Interviewer: The target is the DNA polymerase beta domain protein region from Caldicellulosiruptor: MEQKTKFKDIQLRQDLEQITQELKKIYGDKLIKVILFGSYATEKYDLESDVDIAVLVDLDEDQLKKYEDSLDAIATEFGYKTLKVFSIIDFPFRKFEKLKEILPFYKSIEEKGIVLYG

The starting minibinder is: NRLRRIFRLKRAIIRYLLNAGEILLEVEKEIASGGSIEEIVEKLSEASDNLHQAKKNAKELKRAKQ

This is the structural model for those sequences.
């Protein structure tokens, strides 16, 4: 997988690629996009900053719960490996598309996020 | 475990906040269209419940990260 931007931290780039591969295994063809957002996407992070990852999926809100344990497992694995908090949050793709120019949270992901997949 | 708790709390906070925001957009549309007072009250109550849950989870997350 090719990332759209270069990260100064080579290990972070490799970890993000591995996380993306795990997400593809979990969601299959339902996985639409993976987006790095928050302080790491805007280069305003410090040692205490979470690595925030948005996972846009072709699922409805009520279908997301069945993936919760799998997302936790990915975040836990990479959290222990890297000593960073990987905050991985899935969202219905259709809701994101509907609200990305309206709600500040979605808008920030759309405008300032770095697409890792999709 | 503690990391799993932190991840779930952060997701819950964000989901509750986004839910509240979406409901408030619906309230604005109902007001603009001269809609039902009963519907407006019900939606405001639902938004308030979501904000309460977001706040509760945020306090817990703050404690868990200490």
């Amino acid at each position: 997988m090719e990332q759209k931007t270069k990260f100064k931290d080579i290990q972070l780039r490799q970890d993000l690629e591995q996380i993306t591969q795990e997400l593809k295994k979990i969601y299959g063809d339902k996985l639409i996009k993976v987006i790095l957002f928050g302080s790491y996407a805007t280069e305003k992070y410090d040692l205490e900053s979470d690595v925030d990852i948005a996972v846009l999926v072709d699922l409805d809100e009520d279908q997301l719960k069945k993936y919760e344990d799998s997302l936790d497992a990915i975040a836990t694995e990479f959290g222990y490996k890297t000593l960073k908090v990987f905050s991985i949050i899935d969202f219905p793709f259709r809701k994101f598309e509907k609200l990305k120019e309206i709600l500040p949270f979605y808008k920030s992901i759309e405008e300032k996020g770095i697409v890792l997949y999709g | 475990n503690r990391l799993r708790r932190i991840f779930r709390l952060k997701r819950a906070i964000i989901r509750y906040l986004l839910n509240a925001g979406e409901i408030l957009l619906e309230v604005e549309k109902e007001i603009a269209s001269g809609g039902s007072i009963e519907e407006i009250v019900e939606k405001l109550s639902e938004a308030s419940d979501n904000l309460h849950q977001a706040k509760k989870n945020a306090k817990e997350l703050k404690r868990a990260k200490q």

Designer: All structures and outcomes here are computed predictions, not experimental measurements.

Interviewer: The first step makes p.Arg8Lys, p.Arg11Asn and p.Leu18Val in the binder's first helix. What happens?

Designer: It ranks worse than the starting design. Both arginines formed salt bridges with target Glu68 and Asp72, and Arg8 also with Asp69. Their replacements keep none of these, while the shorter Val18 misses target Phe91.

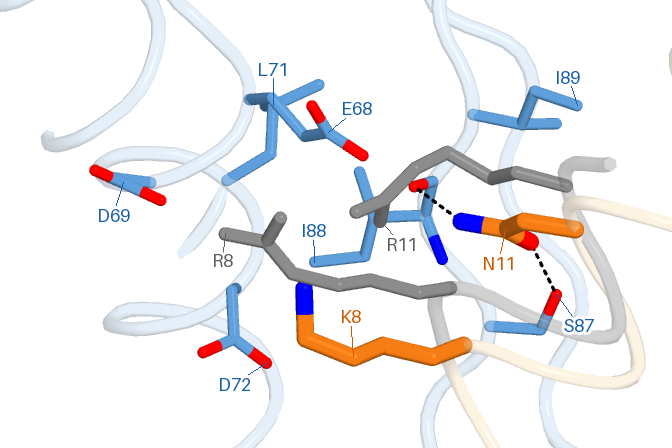
Mutations p.Arg11Asn and p.Arg8Lys near target Glu68, Asp69 and Asp72, with old side chains gray, new ones orange and target residues blue. These views use one predicted model apiece and draw its polar contacts as dashes; some don't hold up in repeat predictions, and the text doesn't count them.

Interviewer: What about p.Ile14Leu, p.Leu18Ile and p.Glu22Arg, along the same helix?

Designer: Predicted affinity is far lower, and no reliable pose emerges. Originally, Ile14 and Leu18 rest against target Phe91 and Phe105, and Glu22 pairs with target Lys95. Altered branching and reversed charge could both disrupt that fit.

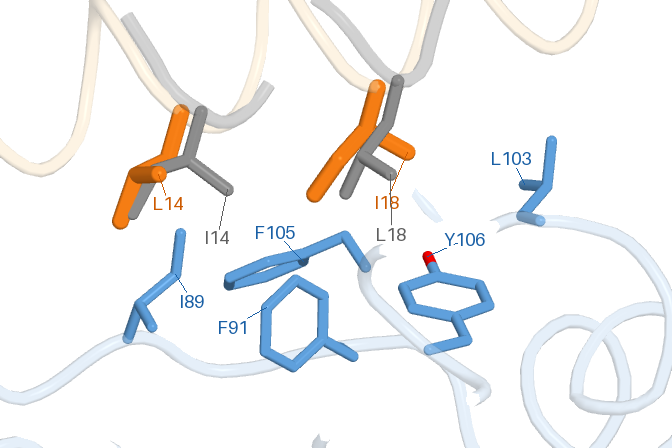
Mutations p.Leu18Ile and p.Ile14Leu with target Ile89, Phe91 and Phe105.

Interviewer: And p.Phe7Leu with p.Gly21Glu?

Designer: That scores above the start and becomes the parent. Position 7 trades target Ala75, Thr76 and Val85 for Ser87. Glu21 lies against target Leu103, which glycine only grazed, so it may fill empty space, though either mutation could be responsible.

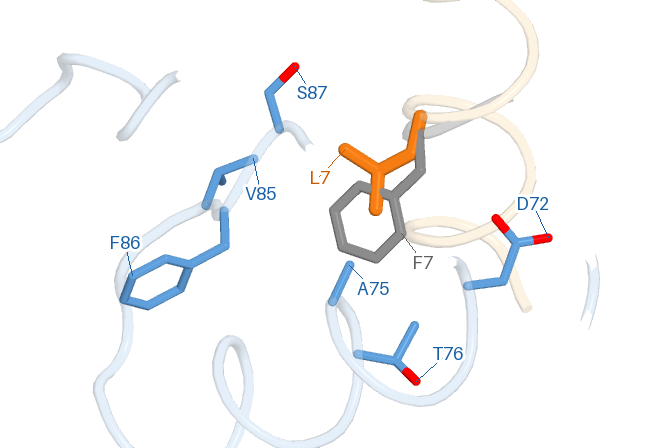
Mutation p.Phe7Leu with target Ala75, Thr76, Val85 and Ser87.

Interviewer: Next come p.Asn1Gln, at the binder's tip, and p.Ile14Lys.

Designer: They rank far worse. Lys14 abandons the hydrophobic target residues Ile89, Phe91 and Phe105 for Asp52 and Ser87, which binder Lys10 loses. It apparently sacrifices packing just to take over a neighbor's partners.

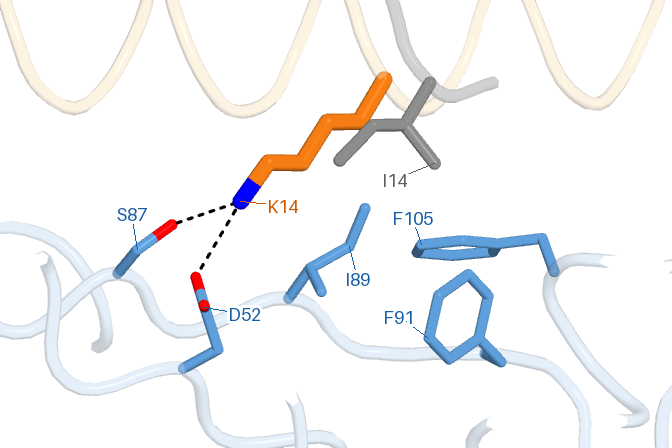
Mutation p.Ile14Lys with target Asp52, Ser87, Ile89 and Phe91.

Interviewer: How do p.Arg4Leu, p.Arg15Lys and, in the second helix, p.Lys65Arg fare?

Designer: Predicted affinity is higher, so all are carried forward. Leu4 still touches target Asp72, and Lys15 preserves the salt bridges to target Glu61 and Asp90. Arg65 adds one to target Asp50, and binder Asn1 now hydrogen-bonds to target Tyr80. These additions may outweigh binder Arg8 losing target Glu68.

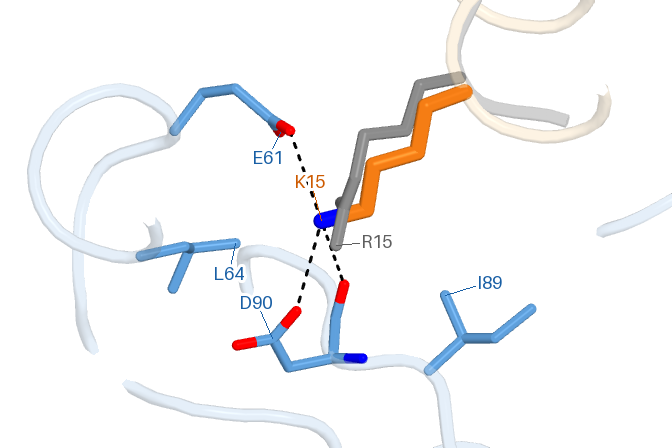
Mutation p.Arg15Lys with target Glu61 and Asp90.

Interviewer: What follows from p.Leu7Gln, p.Lys10His and p.Arg11Val?

Designer: The design scores far below the parent. Gln7 gains a hydrogen bond to target Thr76, but position 10 loses its salt bridges to target Asp50 and Asp52, and position 11 those to Glu68 and Asp72. This acidic surface probably needs the positive charges.

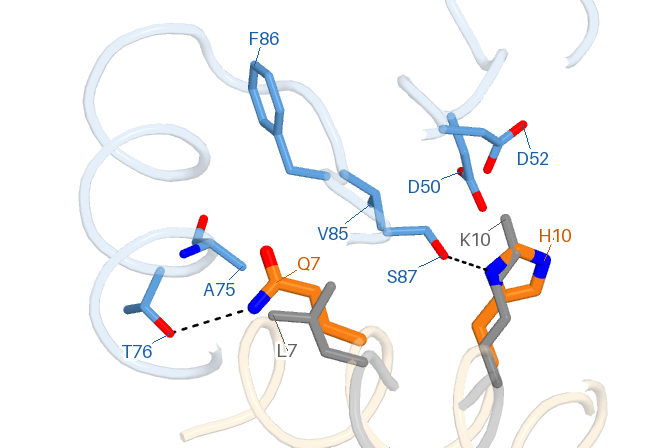
Mutations p.Leu7Gln and p.Lys10His with target Asp50, Asp52 and Thr76.

Interviewer: Suppose the mutations are p.Leu3Tyr, p.Lys10Glu and p.Ile14Leu.

Designer: That ranks worse. The bulkier Tyr3 hydrogen-bonds to the backbone of target Ala75 but loses leucine's packing against Thr76, Gly79 and Tyr80. Glu10 puts negative charge beside target Asp50, likely causing repulsion, and Leu14 retains only target Phe105.

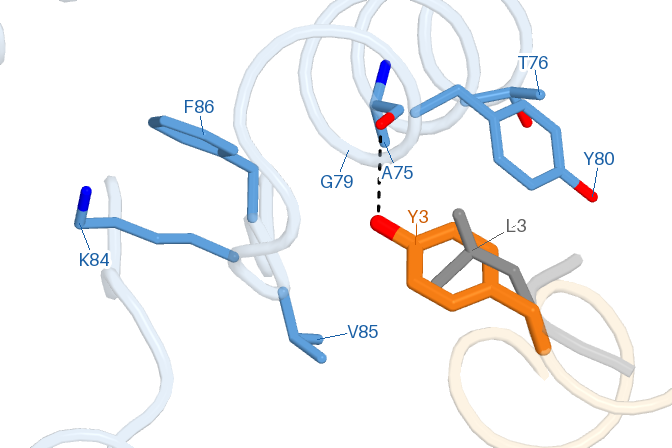
Mutation p.Leu3Tyr with target Ala75, Thr76, Gly79 and Tyr80.

Interviewer: What about p.Leu25His and p.Ala32Lys in the first helix, with p.Glu42Ser in the second?

Designer: These rank better and form the new parent. His25 keeps target Ile102 but releases Leu103. Binder Glu21 also leaves Leu103, settling against target Pro104 and hydrogen-bonding to the Phe105 backbone. That closer grip on the loop may help; positions 32 and 42 make no lasting target contact.

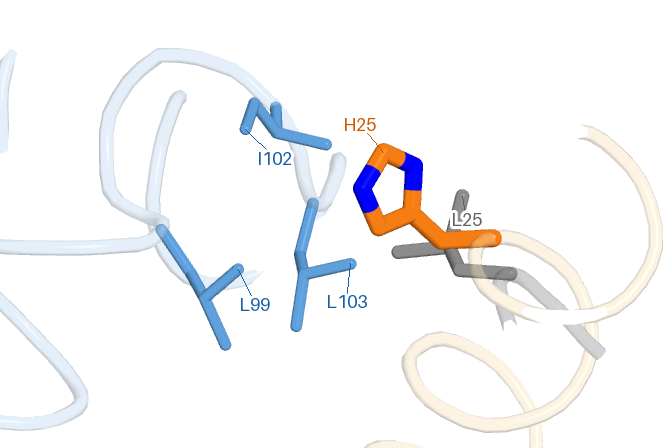
Mutation p.Leu25His with target Leu99, Ile102 and Leu103.

Interviewer: Then p.Arg11Asp, p.Lys15Arg and p.Glu21Asp?

Designer: Predicted affinity is much lower. Asp11 forfeits the salt bridge to target Asp72 and brings negative charge to an acidic area. Arg15 holds target Asp90 but not Glu61, and the shorter Asp21 loses the backbone hydrogen bond. Since arginine occupied position 15 earlier, the other mutations seem likelier causes.

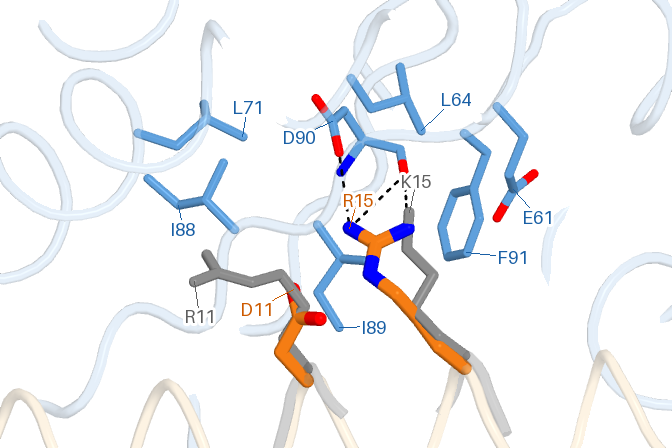
Mutations p.Lys15Arg and p.Arg11Asp with target Glu61, Ile89 and Asp90.

Interviewer: How about p.Glu28Thr and p.Leu51Ala, one in each helix?

Designer: The design scores level with the parent, which stays. Neither position engages the target consistently, before or after.

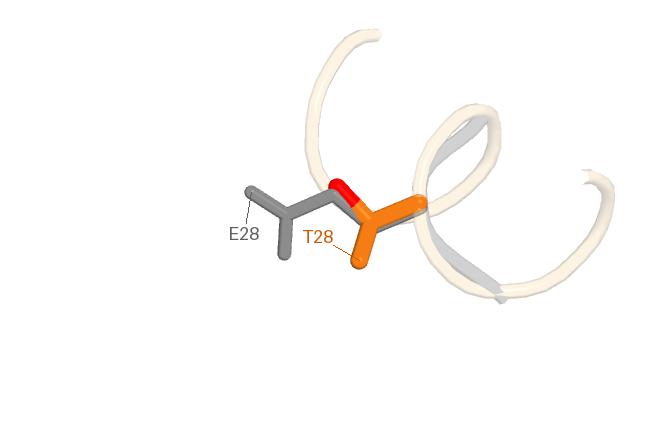
Mutation p.Glu28Thr, with no target residue close enough to draw.

Interviewer: And p.Asn1Ser, p.Leu9Phe and p.Leu17Tyr?

Designer: Predicted affinity is essentially unchanged. Ser1, also small and polar, preserves the hydrogen bond to target Tyr80. Position 9 stays off the interface, and position 17 loses only a faint touch on target Phe105.

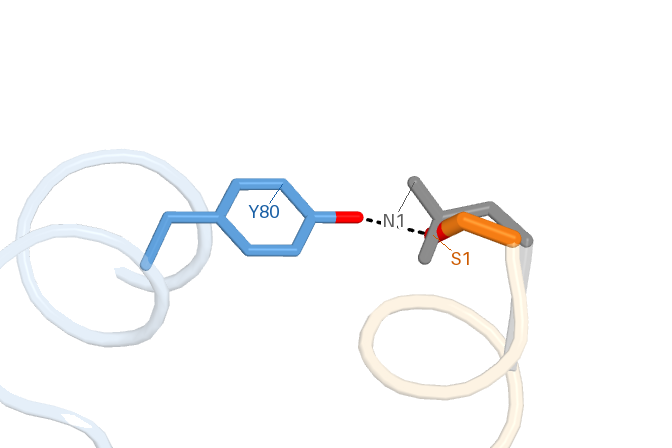
Mutation p.Asn1Ser with target Tyr80.

Interviewer: What if p.Leu17Tyr comes with p.Lys59Ile in the second helix?

Designer: It ranks about the same. Tyr17 merely brushes target Phe105, as leucine did, so the ring seems to add nothing. Position 59 has no stable target partner.

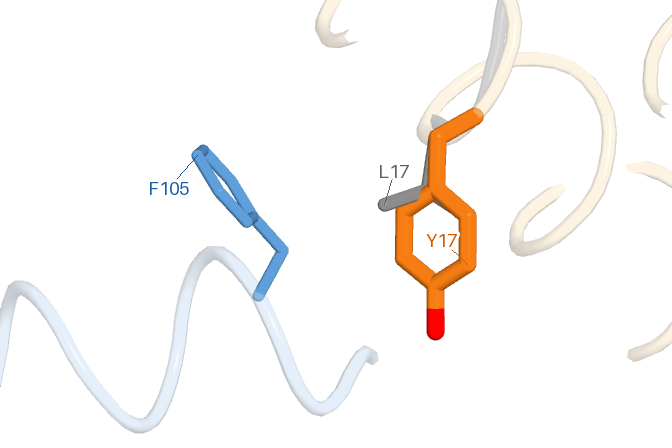
Mutation p.Leu17Tyr with target Phe105.

Interviewer: Now p.Glu28Thr, with p.Ser45Thr and p.Gln53Glu in the second helix?

Designer: The ranking hardly moves. All lie outside the interface, which probably explains why shifting charge is tolerated.

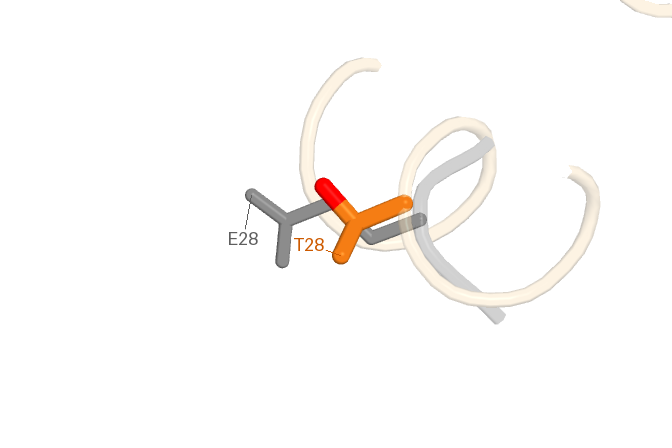
Mutation p.Glu28Thr, with no target residue near enough to show.

Interviewer: And p.Ser45Thr paired with p.Lys55Ile?

Designer: That scores alongside the parent without replacing it. Neither the old nor the new side chains hold on to the target.

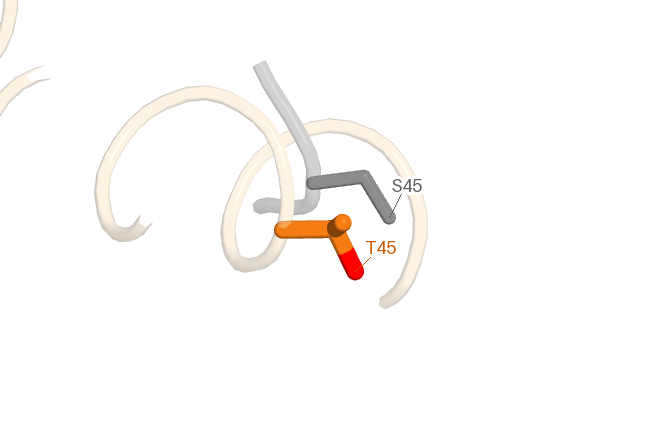
Mutation p.Ser45Thr, with no target residue within drawing range.

Interviewer: Back in the first helix, what do p.Lys10Gly, p.Glu21Asp and p.Glu22Pro do?

Designer: They score far below the parent, and the binder sits differently. All these positions lose their target partners, including Asp50, Asp52, Phe105 and Lys95. Glycine and proline also tend to destabilize helices, which may compound the loss.

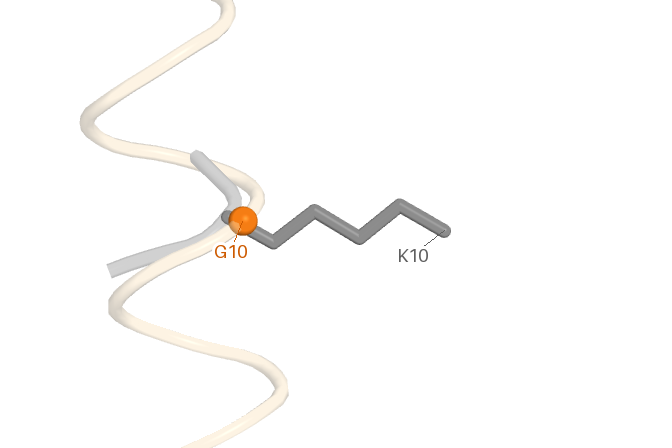
Mutation p.Lys10Gly, with the old binder laid onto the new pose and no target residue close enough to draw.

Interviewer: What about p.Leu4Ala, p.Leu7Lys and p.Leu18Ile?

Designer: The design ranks much worse. Little Ala4 scarcely reaches target Asp72 and Thr76, and binder Leu3 loses target Thr76, Gly79 and Tyr80, although Lys7 adds a hydrogen bond to target Ala75's backbone. Ile18 keeps leucine's aromatic partners, so the contacts suggest loosened packing near the binder's tip.

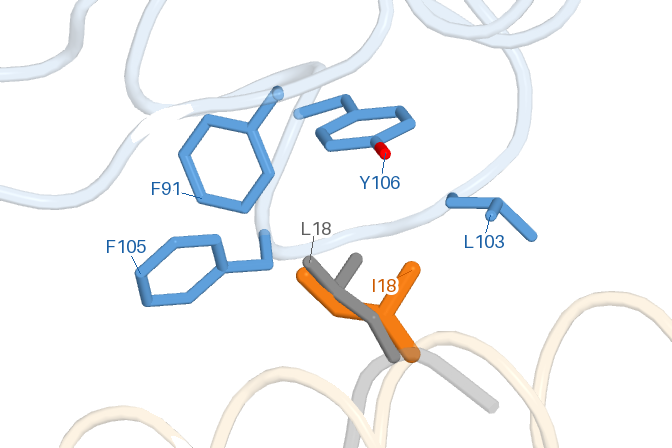
Mutation p.Leu18Ile with target Phe91, Phe105 and Tyr106.

Interviewer: And p.Asn1Thr, p.Arg11Lys and p.Ile14Lys?

Designer: Predicted affinity is far lower. Thr1 drops the hydrogen bond to target Tyr80, and Lys11 still pairs with target Asp72 but leaves Glu68. Lys14 loses target Phe91 and Phe105, while binder Lys10 again loses Asp52. Charge probably suits position 14's hydrophobic surroundings poorly.

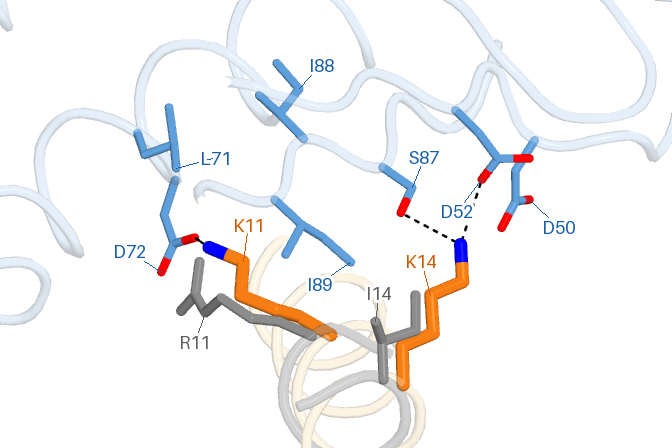
Mutations p.Arg11Lys and p.Ile14Lys with target Asp52, Asp72 and Ile89.

Interviewer: Which design comes out best overall?

Designer: The one carrying p.Arg4Leu, p.Phe7Leu, p.Arg15Lys, p.Gly21Glu, p.Leu25His, p.Ala32Lys, p.Glu42Ser and p.Lys65Arg. It ranks far better than the start, with a confidently predicted interface: NRLLRILRLKRAIIKYLLNAEEILHEVEKEIKSGGSIEEIVSKLSEASDNLHQAKKNAKELKRARQ

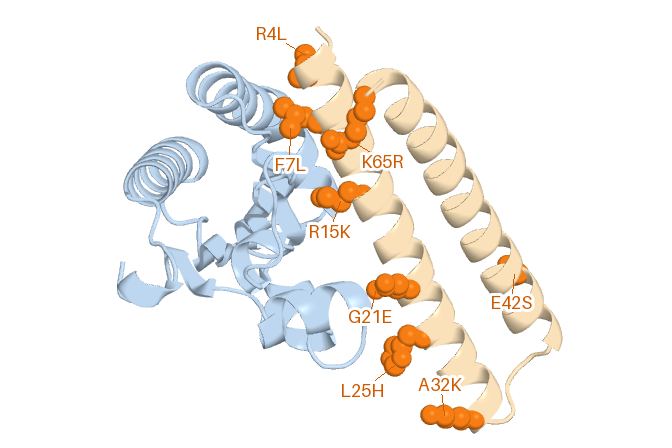
The whole final complex, with the target pale blue, the binder pale orange and side chains differing from the start as orange spheres.

Interviewer: What does this target want from a binder?

Designer: The predictions favor one helix carrying hydrophobic side chains flanked by charges, though mutations came in groups, so individual roles are inferred. Binder Ile14 and Leu18 cover target Phe91 and Phe105, while leucines at 3, 4 and 7 rest along the target helix around Ala75 and Thr76.

Acidic target residues call for positive partners on the binder: Arg8 and Arg11 for Asp72, Lys10 and Arg65 for Asp50, and Lys15 for Glu61 and Asp90. Farther along, binder Glu21 reaches the target's Phe105 backbone, Glu22 pairs with Lys95, and His25 meets Ile102.

The predictions argue against lysine at 14, rebranching 14 or 18, removing positive charge at 10 or 11, shortening 21, and putting glycine or proline into this contact face. Mutations confined to positions off the interface change little.